Biochemist: The target is a DNA alkylation repair enzyme from Clostridia: MDIFKTFYDARDDENAAKMSAYMKNKFPFLGIPKPIRAKLSKDFLKDKKKDKEVHWQFIFQCYDMPEREFHYFALDYLTAVKALLVSNDIDKIEKLIITNQRKDRHRHFKRGDT

The starting minibinder is: EEEEEIEKLIARGLREIVVVLPAFDQRPRLSPKDRKRVRKAIRLLKKIKDIIEENGEEGLEEIKEVLEIVIEFLEKLLKELQ

Here is the predicted structure of the unmutated complex.
């Protein structure tokens, strides 16, 4: 099951433009409203509660995607598995917050250095 | 702009905890100094959460959710490690 494909297939370009405008055009969106995102991810998240550890690679994979709904999905995952957090995960949480800071207003993103 | 300052404050709060991480891994209990640092971090993170709630900006909701998870984890840690 490819949850990323599932999200892309649920794309709504008109709604994405509205969501992006609400966020002052700082973030691209897929256009998936929260209730629909919850439905699309329900079985995935239920299965992940059976995991024995937090899969940080998945979280950062979500944050590598440009669209904001993937970032929300990463947090939905983290909320679902938060009982698995251990003290060593604090470094990963700090990295997550710093990665979030690198959004549209980060110097690297906006400079067009290519 | 305001998001960058809030994230800097969060990073400062989390750094208070990073210094005690080796103690968590090596011992089942926190020293009084380590407990004080964890409590200080909790207070700082709660203050930052309150600032985000007062601003109401949608872009900051994501950070608030992470802070709630971290605060809950740290409070559990204080209880379990005596």
């Amino acid at each position: 099951m490819d949850i990323f494909k599932t999200f892309y297939d649920a794309r709504d370009d008109e709604n994405a433009a509205k969501m992006s405008a609400y966020m002052k055009n700082k973030f691209p969106f897929l256009g998936i409203p929260k209730p629909i995102r919850a439905k699309l991810s329900k079985d995935f998240l239920k299965d992940k509660k059976k995991d024995k550890e937090v899969h940080w690679q998945f979280i950062f994979q979500c944050y590598d995607m440009p669209e904001r709904e993937f970032h929300y999905f990463a947090l939905d995952y983290l909320t679902a598995v938060k009982a698995l957090l251990v003290s060593n995960d604090i470094d990963k949480i700090e990295k997550l917050i710093i990665t979030n800071q690198r959004k549209d207003r980060h110097r690297h993103f906006k400079r067009g250095d290519t | 702009e305001e998001e960058e300052e809030i994230e800097k404050l969060i990073a400062r709060g989390l750094r208070e905890i990073v210094v005690v991480l080796p103690a968590f891994d090596q011992r089942p209990r926190l020293s009084p100094k380590d407990r004080k640092r964890v409590r200080k971090a909790i207070r700082l993170l709660k203050k930052i959460k309150d600032i985000i709630e007062e601003n109401g900006e949608e872009g900051l909701e994501e950070i608030k959710e992470v802070l709630e998870i971290v605060i809950e984890f740290l409070e559990k840690l204080l209880k379990e490690l005596q």

Structural biologist: All structures and binding outcomes here come from computed models of the complex, not measurements.

Biochemist: What does D25→K/E58→P do to the binder?

Structural biologist: Predicted binding is stronger, making this candidate the reference for comparison. Binder position 25 trades hydrogen bonds to target S87 and N88 for packing on I90 and a salt bridge with D91. Proline keeps position 58 against target Y22 and M23. The pose also shifts, and neither mutation can be credited alone.

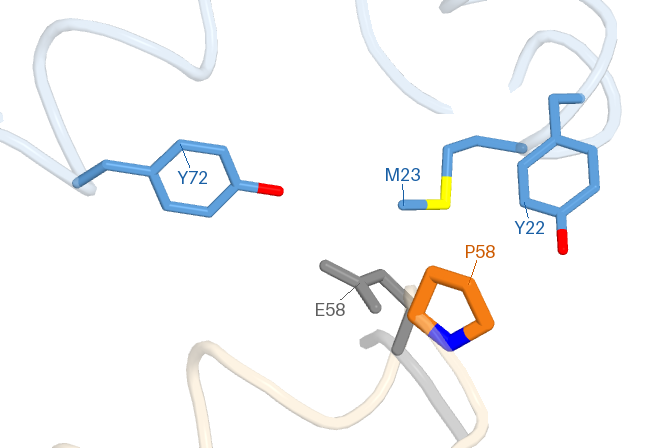
E58→P near target Y22, M23 and Y72, with the old side chain gray, the new orange and target residues blue. Only one of the repeated predictions is pictured each time, with dashes for its possible hydrogen bonds; some don't hold up in repeat predictions, and the text doesn't count them.

Biochemist: And E4→D/K8→R?

Structural biologist: It is predicted to be harmless, but brings no gain and is dropped. Neither position steadily touches the target, before or after.

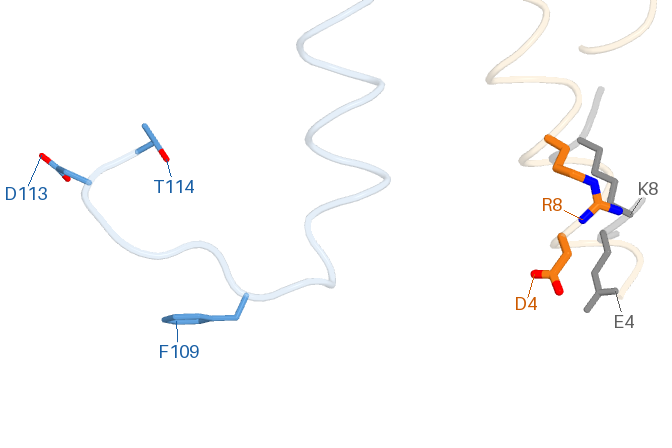
E4→D/K8→R with target F109, D113 and T114.

Biochemist: What about L14→I?

Structural biologist: This is predicted to be helpful and joins the reference. Leucine contacts target I97 and Q101, isoleucine only I97, while binder E62 gains a hydrogen bond to target N100 and loses a salt bridge with K103. These changes don't clearly explain the gain.

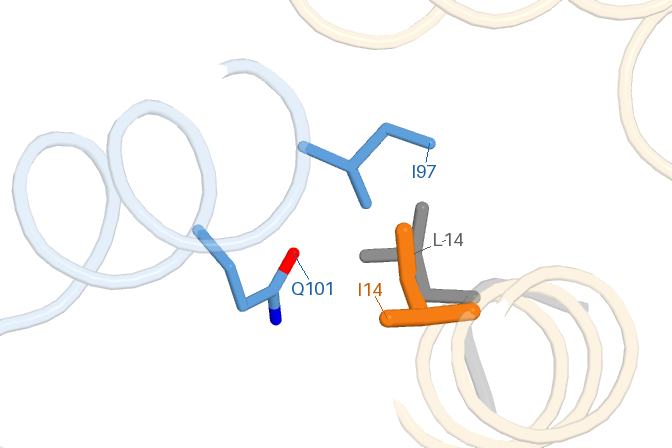
L14→I with target I97 and Q101.

Biochemist: How does F24→L/I69→A fare?

Structural biologist: Predicted binding is far weaker, so the reference stands. Binder F24 and I69 normally rest on target I90 and L78, respectively. Shrinking both probably removes hydrophobic packing, but the candidate cannot be placed reliably on the target.

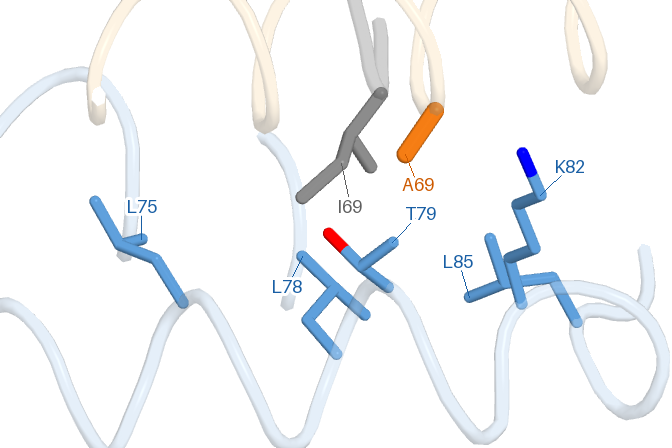
I69→A with target L75, L78, T79, K82 and L85.

Biochemist: And V70→A?

Structural biologist: That is predicted to be harmful, and valine stays. It lies against target I97, whereas alanine only grazes I93 and I97, probably being too short to fill this hydrophobic spot.

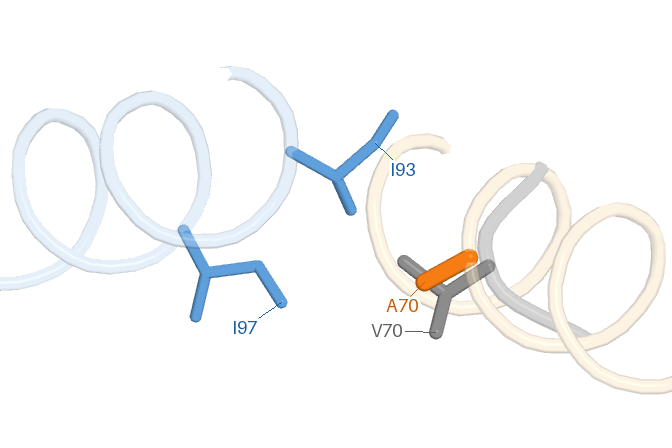
V70→A with target I93 and I97.

Biochemist: What happens with G59→M/L81→F?

Structural biologist: Predicted binding strengthens, and both enter the reference. Glycine's backbone hydrogen bond to target R68 gives way to methionine packing against K24, K26 and F27. In a binder loop, phenylalanine reaches target S87, where leucine has no stable partner. Either added surface could help.

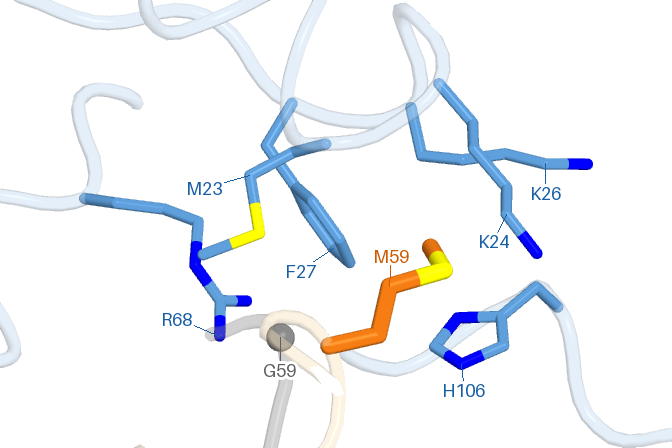
G59→M with target M23, K24, K26, F27, R68 and H106.

Biochemist: What about E7→A/K25→V?

Structural biologist: It is predicted to be very harmful and is discarded. Binder position 7 hardly reaches the target either way. In the reference, binder K25 lies on target I90 and pairs with both D91 and E94. Valine loses all this, making it the likelier cause.

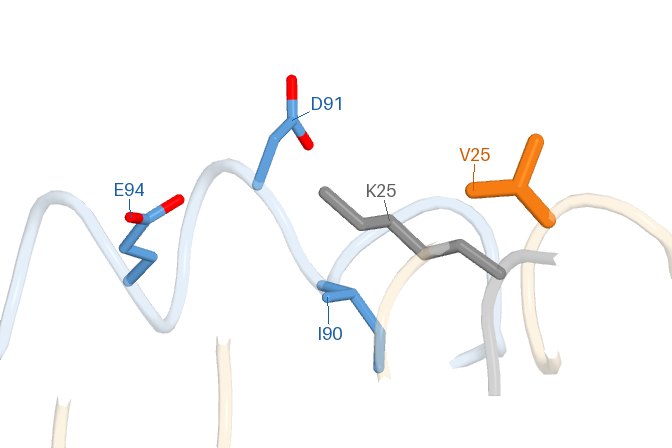
K25→V with target I90, D91 and E94.

Biochemist: And K8→P/L21→R?

Structural biologist: Predicted binding is weaker, so neither is kept. Binder L21 touches target I90 and E94; arginine retains I90 and forms salt bridges with D91 and E94, but binder K25 loses its I90 contact. Position 8 stays off the interface, though proline could disturb the binder's first helix.

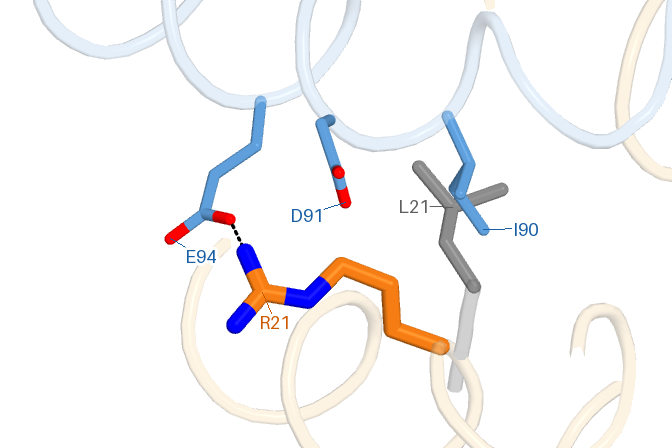
L21→R with target I90, D91 and E94, the old binder laid onto the new pose.

Biochemist: How about M59→I?

Structural biologist: Predicted binding is essentially unchanged, and methionine stays. Isoleucine exchanges target K24, K26 and F27 for M23 and R107, apparently an even trade.

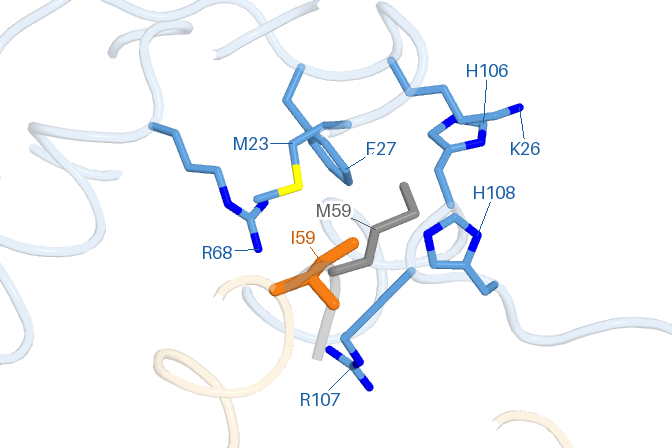
M59→I with target M23, K26, F27, R68, H106, R107 and H108.

Biochemist: And L21→V/E65→D?

Structural biologist: The pair is predicted to be neutral, leaving the reference in place. Valine preserves leucine's contacts with target I90 and E94. Binder E65 sits near the like-charged target D76; aspartate keeps that charge and only brushes target L75.

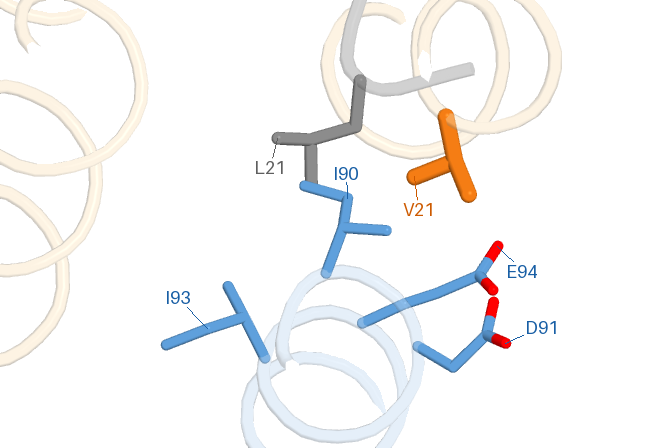
L21→V with target I90, D91, I93 and E94.

Biochemist: What does K25→L/F81→N do?

Structural biologist: Predicted binding is much weaker, and both are dropped. Leucine loses lysine's packing on target I90 and salt bridges with D91 and E94, while asparagine loses phenylalanine's contact with S87. This again suggests the lysine matters, without isolating it.

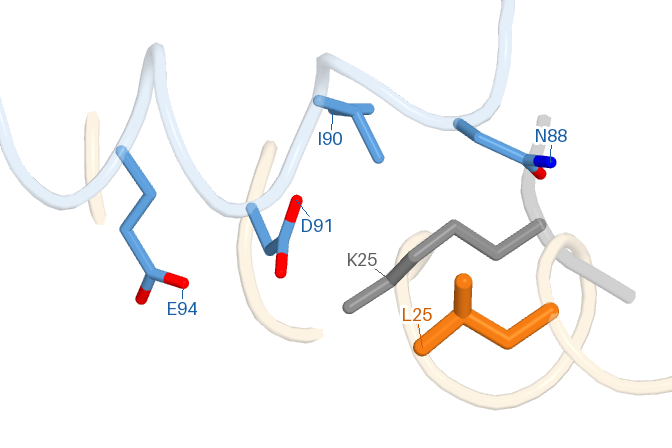
K25→L with target N88, I90, D91 and E94.

Biochemist: And F73→M?

Structural biologist: This mutation alone is predicted to be very harmful, so phenylalanine remains. From the binder's third helix, its ring spans target L85, V86, I90 and I93. Methionine reaches only L85 and I93, suggesting that a slim, flexible chain cannot cover this broad hydrophobic patch.

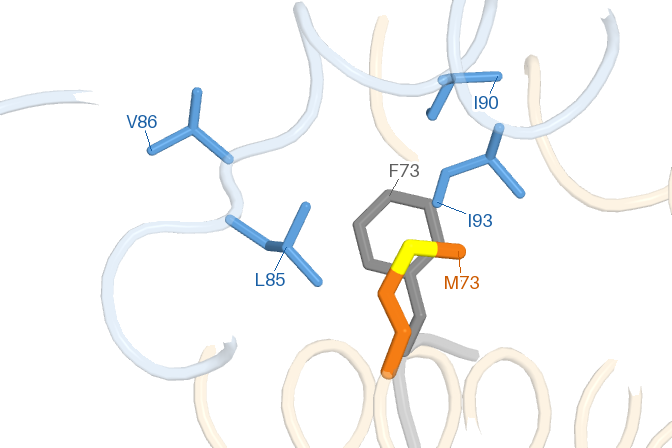
F73→M with target L85, V86, I90 and I93.

Biochemist: What about E7→N?

Structural biologist: Predicted binding holds steady, as does the reference. Asparagine settles against target H108, which glutamate only skims, but that contact seems to add little.

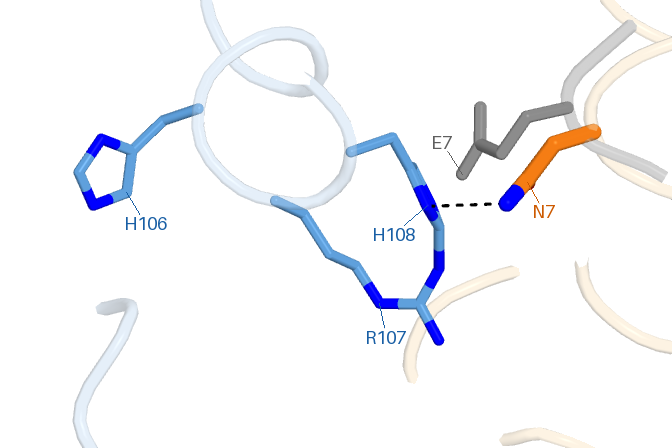
E7→N with target H106, R107 and H108.

Biochemist: How does E62→D/I69→T fare?

Structural biologist: Binding is predicted to be far weaker, and the candidate is set aside. Aspartate keeps the salt bridge to target R68 and touches Y72, but loses the K103 bridge and hydrogen bonds to Y63 and N100. Threonine, smaller and more polar than isoleucine, retains target L78 but loses L75. Either could be responsible.

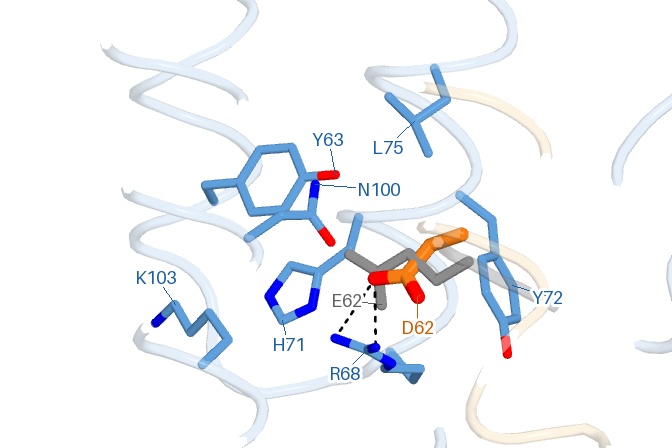
E62→D with target Y63, R68, H71, Y72, L75, N100 and K103.

Biochemist: And K8→N/F73→E?

Structural biologist: That is predicted to be severely harmful and is rejected. No reliable arrangement of the complex emerges. Binder K8 has no regular target partner, so the likely problem is replacing the ring with a charge beside target L85, V86, I90 and I93.

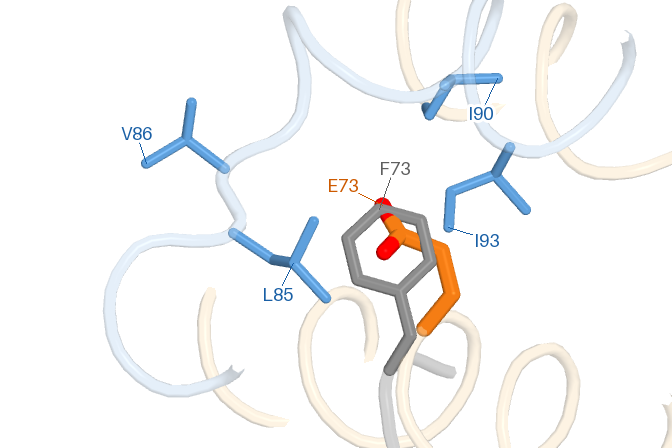
F73→E with target L85, V86, I90 and I93, the candidate laid onto the earlier design's pose.

Biochemist: What about E62→A/E65→T?

Structural biologist: Together they are predicted to be helpful, and both are kept. Alanine gives up hydrogen bonds to target Y63 and N100 and salt bridges with R68 and K103. Threonine removes a negative charge near target D76 and packs against L75. Perhaps that outweighs the lost polar bonds, which cost energy to strip of water anyway.

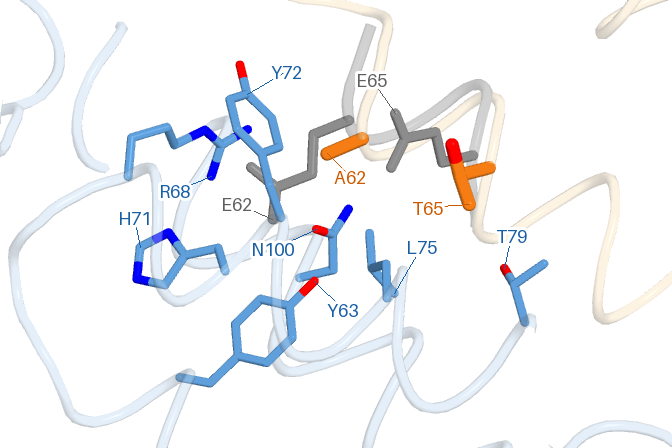
E62→A/E65→T with target Y63, R68, H71, Y72, L75, T79 and N100.

Biochemist: And M59→I/I63→M?

Structural biologist: Predicted binding weakens, so the reference stays. Binder position 59 keeps target M23 and K26 while swapping K24 for F27, and position 63 goes from grazing target N100 and Q101 to packing against them. The contacts don't explain the loss. M59→I is neutral in an earlier background, which tentatively points to I63→M.

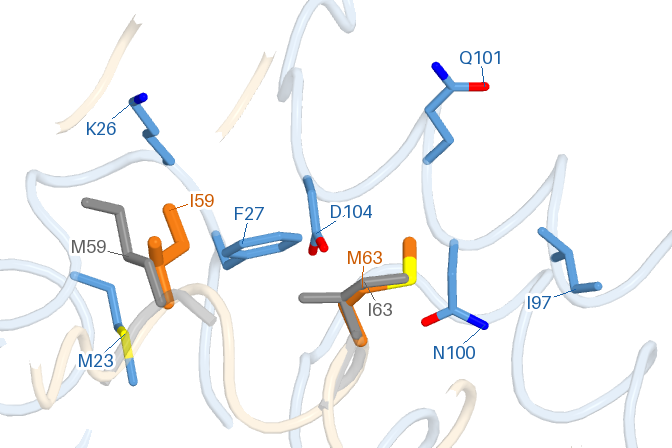
M59→I/I63→M with target M23, K26, F27, I97, N100, Q101 and D104.

Biochemist: Which design comes out best?

Structural biologist: The one carrying L14→I/D25→K/E58→P/G59→M/E62→A/E65→T/L81→F, with far stronger predicted binding than the start: EEEEEIEKLIARGIREIVVVLPAFKQRPRLSPKDRKRVRKAIRLLKKIKDIIEENGEPMLEAIKTVLEIVIEFLEKLLKEFQ

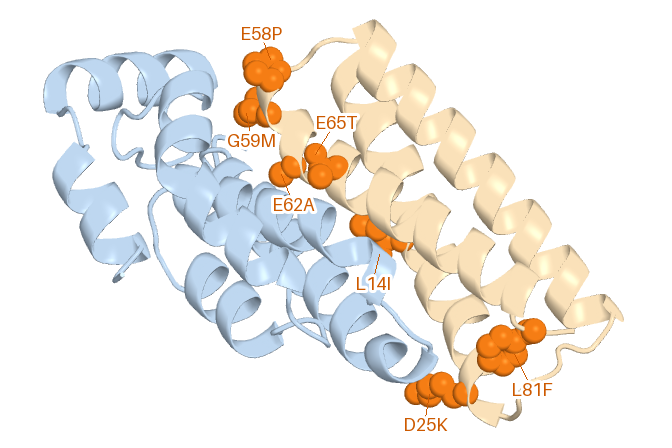
The final complex, target pale blue and binder pale orange, with side chains that differ from the start as orange spheres.

Biochemist: So what does this target want from a binder?

Structural biologist: The predictions favor a hydrophobic face on the binder's third helix. The clearest evidence supports an aromatic ring at 73, over target L85, V86, I90 and I93, and valine rather than alanine at 70, against target I97. Isoleucine at binder 14 also suits I97.

Paired mutations give less certain support to lysine at binder 25 near target D91 and E94, bulky hydrophobic residues at binder 24, 59, 69 and 81, and an uncharged residue at binder 65 near target D76.

The predictions argue against shrinking or charging the central hydrophobic residues, and possibly against proline within the first helix. Extra salt bridges are no guarantee: the candidate with binder R21 adds them and fares worse, while the best design does without those of binder E62.